Substitutions in a minibinder designed against Chryseobacterium RteC protein

The target was the RteC protein from Chryseobacterium, possibly a single domain of it.

Target sequence: MRHCFVTRQNTVLTWTASKSSLVELLYALHLSKSFNGGNIEFGEIVKAVESVLKIDLGNFYKTVSEIKSRKITKTKFLQLLSDNLINEIKD

Starting binder sequence: SEDAKELRRLFKKILQLFKEEKVPNAIAYAGALLQALFDFHAGKSEEEILAEVRKHIERAKAQ

This is the structural model for those sequences.
């Protein structure tokens, strides 16, 4: 008998952008306190996402450091998301 | 699969809510989608999921 912690076995969502883009997104969501009013560690958010998406983000703290060191476009993926959303919502 | 169809329908409803409320905030939108995904995976009903999404929308509008 399965434990009650797993209610849906079959996830149908697959992340197909780069792993660094996912880390960029999750870090931005953490900084904006999007979950639990900010009362959650970044690593816990990453672990939750890895579990649901069945993806291995590796040394994600190193990835954050690499993102912070970008010279030209620090948040290219986030800008893409913003542009796409604005185009969809426009009056 | 039925779960895939349900999730796609749910995400379409979330986008429609953001369009109707005119909330062009990509971080708020991404946060709402991810919260909905966690709740979906946890087995919450569509009604419960959308209630939480509306909280994300109201928070974004207050900024």
């Amino acid at each position: 008998m399965r434990h009650c912690f797993v209610t849906r076995q079959n996830t149908v969502l697959t992340w197909t952008a780069s792993k660094s883009s996912l880390v960029e997104l999750l870090y931005a969501l953490h900084l904006s306190k999007s979950f639990n009013g900010g009362n959650i560690e970044f690593g816990e958010i990453v672990k939750a996402v890895e579990s649901v998406l069945k993806i291995d983000l590796g040394n994600f703290y190193k990835t954050v450091s690499e993102i912070k060191s970008r010279k030209i476009t620090k948040t290219k993926f986030l800008q893409l998301l913003s542009d796409n959303l604005i185009n969809e919502i426009k009056d | 699969s039925e779960d895939a169809k349900e999730l796609r329908r749910l995400f379409k409803k979330i986008l429609q809510l953001f369009k109707e409320e005119k909330v062009p905030n990509a971080i708020a939108y991404a946060g709402a989608l991810l919260q909905a995904l966690f709740d979906f995976h946890a087995g919450k009903s569509e009604e419960e999921i959308l209630a939480e999404v509306r909280k994300h929308i109201e928070r974004a509008k207050a900024q």

All structures were computed rather than measured, as was every verdict on whether a change strengthened binding, weakened it or left it intact.

The first mutant, p.Leu7Met, increased predicted affinity and became the working design. In the binder's first helix, methionine lay against target Val12 and Leu13, just as leucine had. Elsewhere, binder His41 gained a backbone-to-backbone hydrogen bond with target Arg8. The more flexible side chain may have let the binder settle against this target loop, although the contacts at position 7 did not themselves explain the gain.

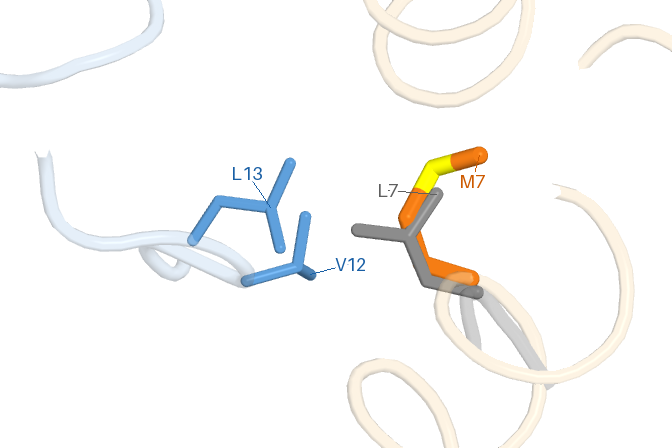
Binder p.Leu7Met with target Val12 and Leu13, showing the old side chain in gray, the new one in orange and target residues in blue. These views use one predicted model apiece and draw its polar contacts as dashes; the discussion ignores those that don't recur across predictions.

Combining p.Phe38Leu, p.Phe40Tyr and p.His41Asp in the second helix caused a large predicted loss, and the mutant was discarded. Phe38 had rested on target Phe35, Ala48, Val49 and Val52, whereas the smaller leucine reached only Ala48 and Val52. Tyr40 kept its hold on target Arg8 but lost Val12. Asp41 also lost Val12, along with the hydrogen bonds to Arg8, and placed a negative charge beside the nonpolar Val52. Any of these changes could have contributed.

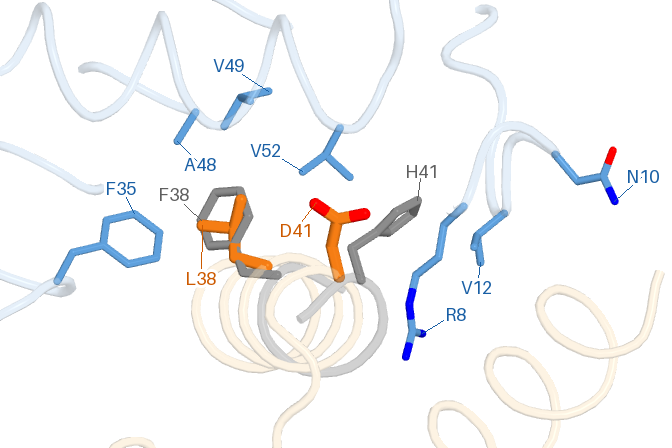
Binder p.His41Asp and p.Phe38Leu with target Arg8, Asn10, Val12, Phe35, Ala48, Val49 and Val52.

Predicted affinity decreased with p.Gln35Leu, also in the second helix. The binder's glutamine had only grazed target Phe35, and leucine made fuller contact with the ring. That added nonpolar contact offered no explanation for the loss, and glutamine was retained.

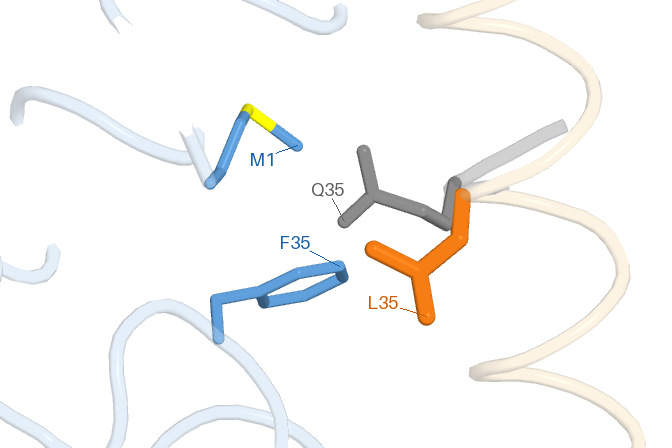
Binder p.Gln35Leu with target Met1 and Phe35.

The substitution p.Pro24Val left predicted affinity essentially unchanged. Proline, in the loop before the binder's second helix, had been at the fringe of target Leu85, Ile86 and Ile89. Valine settled against Ile89, and binder Leu34 picked up target Val49. These contacts brought no clear benefit, so the working design kept Pro24.

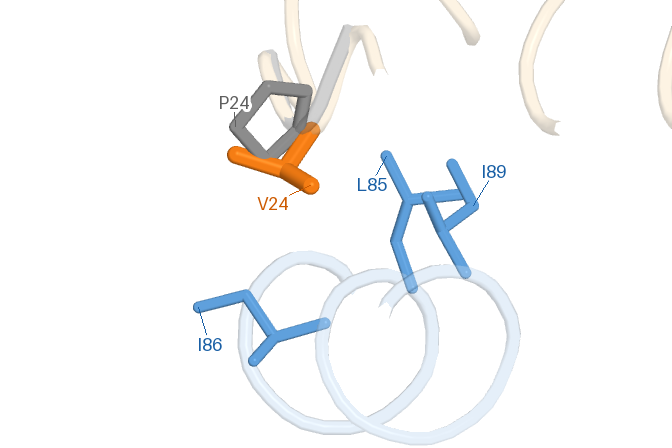
Binder p.Pro24Val with target Leu85, Ile86 and Ile89.

A mutant carrying p.Met7Val, p.Pro24Val and p.Phe40Trp produced a predicted gain, and all three substitutions entered the working design. Val7 touched target Val12 but no longer Leu13, and Val24 again met Ile89. Trp40 preserved the phenylalanine's backbone hydrogen bond to target Arg8 and its packing against Arg8 and Val12. Binder Asp3 now contacted and hydrogen-bonded to target Asn10, while Leu34 reached Val49. The broader indole ring may have fitted the target loop better, but this mutant alone could not apportion the gain.

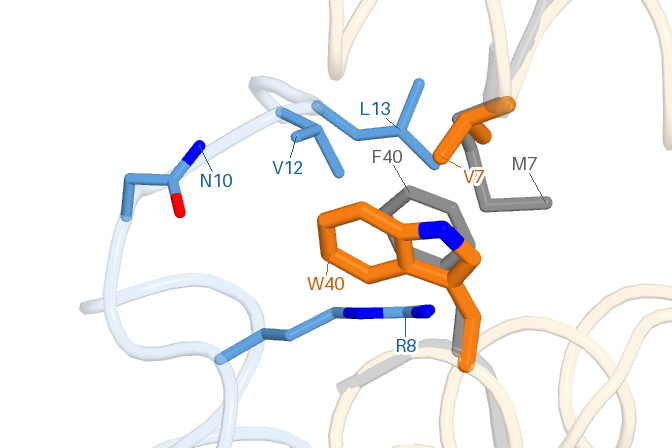
Binder p.Phe40Trp and p.Met7Val with target Arg8, Asn10, Val12 and Leu13.

Introduced on its own, p.Phe38Leu lowered predicted affinity and was not kept. Leucine held on to target Ala48 and Val52 and touched Met1, but gave up Phe35 and Val49. Binder Asp3 also stopped packing against target Asn10. This nonpolar patch, formed by a target loop and the adjoining helix, appeared to need the reach and flat face of the aromatic ring, for which a smaller hydrophobic residue was a poor replacement.

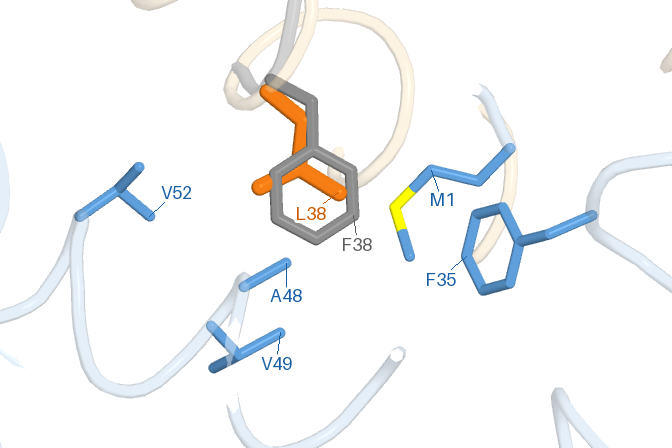
Binder p.Phe38Leu with target Met1, Phe35, Ala48, Val49 and Val52.

Together, p.Ala26Ser, p.Gln35Val and p.His41Met in the second helix led to a steep decrease in predicted affinity, and none was adopted. Ser26 stayed against target Leu81 and Ser82, and Val35 against target Phe35. Met41 kept its backbone bonds to target Thr7 and Arg8 and its contact with Val52, and spread onto Val6, Gln9 and Asn10. However, it could not reproduce the hydrogen bond from the histidine side chain to the Arg8 backbone. Binder Asp3 lost target Asn10, and Leu34 lost Val49. The missing polar interactions may have mattered, as may the lower helix propensity of serine and valine, but these effects were not separated.

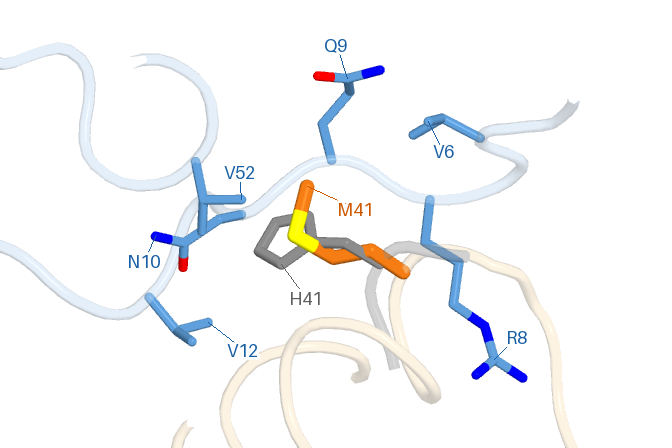
Binder p.His41Met with target Val6, Arg8, Gln9, Asn10, Val12 and Val52.

The combination of p.Val7Leu, p.Phe38Ile and p.His41Asn gave a large predicted loss and was set aside. Leu7 contacted target Val12 as valine had. Ile38 lost target Phe35 and only skimmed Ala48, Val49 and Val52. Asn41 remained against Val52 but, despite being polar, formed none of the histidine's hydrogen bonds to Thr7 and Arg8. A new salt bridge between binder Lys22 and target Asp91 evidently did not compensate. Poorer packing at position 38 and detachment from the loop at position 41 were both plausible causes.

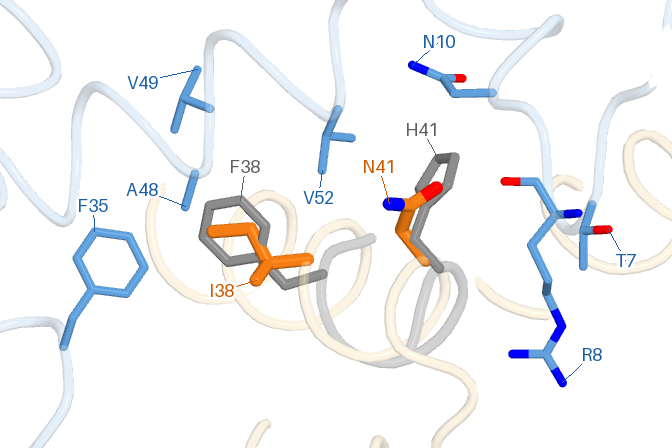
Binder p.His41Asn and p.Phe38Ile with target Thr7, Arg8, Asn10, Phe35, Ala48, Val49 and Val52.

With the reversion p.Trp40Phe, predicted affinity fell sharply. Phenylalanine still lay against target Arg8, but lost Val12 and the backbone hydrogen bond to Arg8. Its neighbour His41 lost its own backbone-to-backbone bond with Arg8, and Asp3 no longer packed against target Asn10, although binder Val7 gained Leu13. This single change suggested that the larger ring helped hold the end of the second helix against the target loop. Tryptophan stayed in the working design.

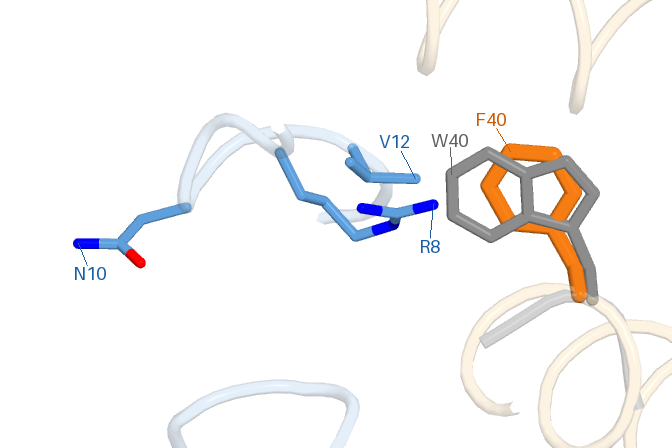
Binder p.Trp40Phe with target Arg8, Asn10 and Val12.

The mutant with p.Asp3Gln, p.Leu15Asp and p.Lys44Arg showed a large predicted loss and was dropped. In the working design, Asp3 hydrogen-bonded to target Asn10, Leu15 in the first helix lay against target Glu88, and Lys44 in a binder loop made only marginal contact with target Arg8. The mutant could not be placed reliably on the target, so its contacts were unknown. An aspartate beside Glu88 would be expected to repel it, but this remained a conjecture.

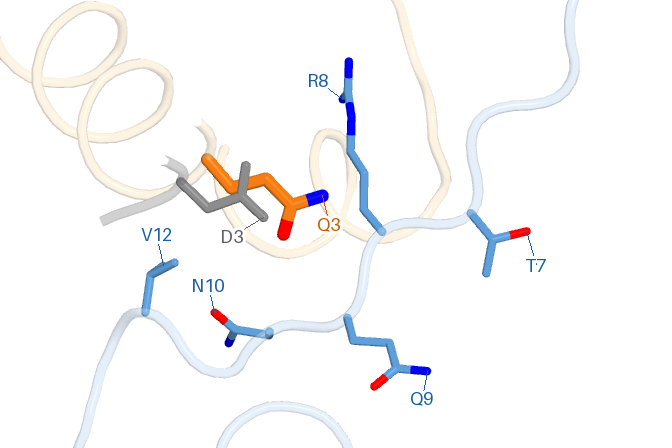
Binder p.Asp3Gln with target Thr7, Arg8, Gln9, Asn10 and Val12.

A predicted loss followed p.Tyr29Trp in the second helix, and tyrosine was kept. Both rings rested on Leu85 in a target helix, and the larger one found no additional partner. The contacts did not reveal why it fared worse.

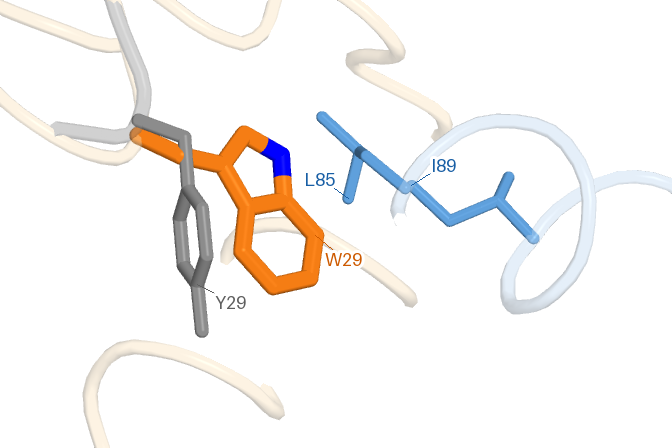
Binder p.Tyr29Trp with target Leu85 and Ile89.

At the next position, p.Ala30Leu greatly decreased predicted affinity and was rejected. Alanine had sat against target Leu25, and leucine touched both Leu25 and Leu81. At the same time, binder Ala26 lost Leu81 and Asp3 lost its packing against target Asn10. The helices probably approached too closely here to accept a bulky side chain, so that leucine gained its contact by displacing other parts of the binder.

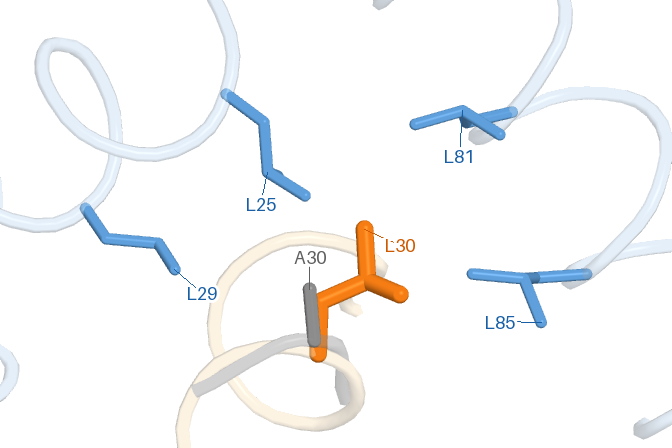
Binder p.Ala30Leu with target Leu25, Leu29, Leu81 and Leu85.

Introducing p.Asp3Pro, p.Ala26Phe and p.Ala42Ser resulted in a large predicted loss, leaving the working design as it was. No dependable model of the complex emerged. Previously, Asp3 had bonded to target Asn10, Ala26 had nestled against target Leu81 and Ser82, and the Ala42 backbone had bonded to target Thr7. Proline could not supply the aspartate's side-chain hydrogen bonding, and phenylalanine may have been too large for the space at position 26, but neither possibility was tested alone.

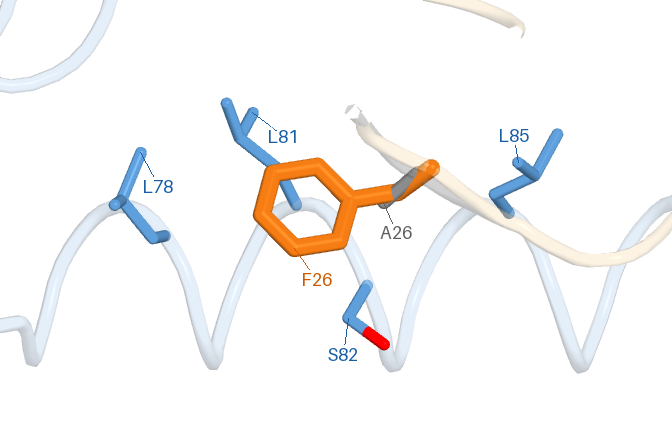
Binder p.Ala26Phe with target Leu78, Leu81, Ser82 and Leu85.

Predicted affinity also decreased with p.Tyr29Leu, which was not carried forward. Leucine contacted target Leu85, as tyrosine and tryptophan had. Since both a smaller aliphatic residue and a larger aromatic one did worse, the site may have suited tyrosine's particular shape, although the shared contact gave no direct evidence for this.

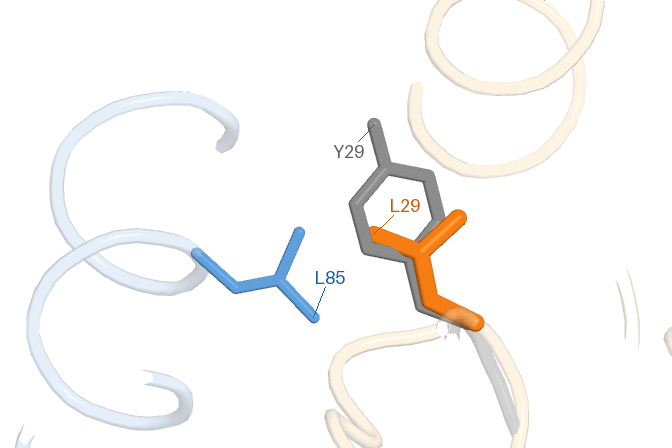
Binder p.Tyr29Leu with target Leu85.

In the third helix, p.His56Arg increased predicted affinity and joined the working design. Histidine had scarcely reached Ser34 in a target loop, whereas arginine formed a hydrogen bond to its backbone. The longer side chain, tipped with hydrogen-bond donors, presumably bridged a gap that histidine could not. The gain came even though binder Lys19 no longer packed against target Glu88 and Ala26 lost target Leu81.

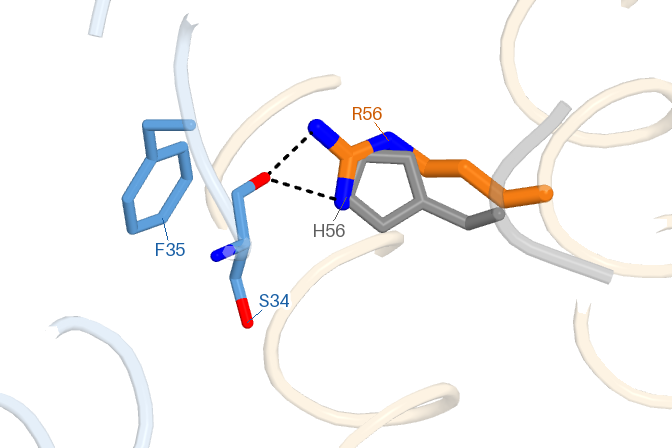
Binder p.His56Arg with target Ser34 and Phe35.

Repeated in the design containing Arg56, p.Trp40Phe again decreased predicted affinity, though less severely, and tryptophan was retained. Phenylalanine kept the backbone hydrogen bond and packing with target Arg8 but once more lost Val12. The side chain of binder His41 lost its bond to the Arg8 backbone, and Asp3 left target Asn10 for a salt bridge with Arg8 and contact with Val12. In both backgrounds, therefore, the smaller ring appeared to disturb the surrounding hydrogen bonds to the loop.

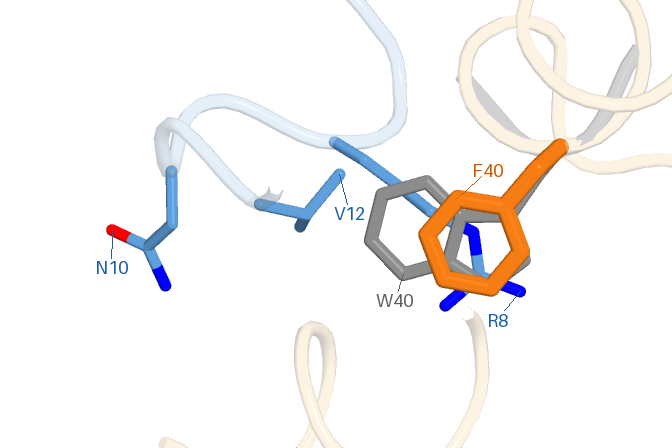
Binder p.Trp40Phe with target Arg8, Asn10 and Val12.

The best design overall carried p.Leu7Val, p.Pro24Val, p.Phe40Trp and p.His56Arg. It showed a large predicted gain in affinity over the starting binder, and its interface was modelled with confidence.

Final binder sequence: SEDAKEVRRLFKKILQLFKEEKVVNAIAYAGALLQALFDWHAGKSEEEILAEVRKRIERAKAQ

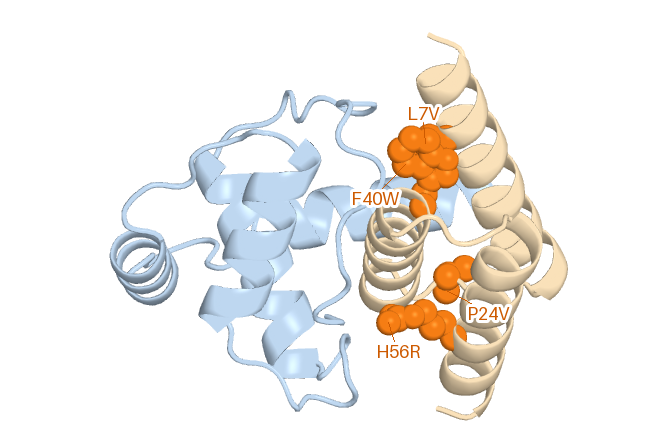
The final complex, with the target in pale blue, the binder in pale orange and side chains that differ from the starting design as orange spheres.

Overall, the predictions favored a binder whose second helix combined well-fitted aromatic residues with hydrogen bonds to the target backbone. Single substitutions supported tryptophan at binder position 40 against target Arg8 and Val12, phenylalanine at 38 across Phe35, Ala48, Val49 and Val52, and tyrosine at 29 on Leu85. They also supported a small alanine at 30, glutamine over leucine at 35, and a long hydrogen-bond donor, arginine, at 56 to reach the Ser34 backbone. Histidine at 41, bonded to target Thr7 and Arg8, appeared valuable, as did Asp3 at target Asn10 and a small residue at 26, though these were replaced only in combinations.

Nonpolar binder residues at 7, 11, 34 and 37 covered target Val12, Leu13, Phe35, Val49 and Val52, while Leu15, Lys19 and Val24 met target Glu88 and Ile89, with Lys19 forming a salt bridge. Of these positions, only 7 and 24 were varied alone. The predictions argued against shrinking the rings at 38 and 40, adding bulk at 30 and exchanging Tyr29 for leucine or tryptophan, and more tentatively against an acidic residue beside target Glu88. Added hydrophobic contact was not in itself enough to raise predicted affinity.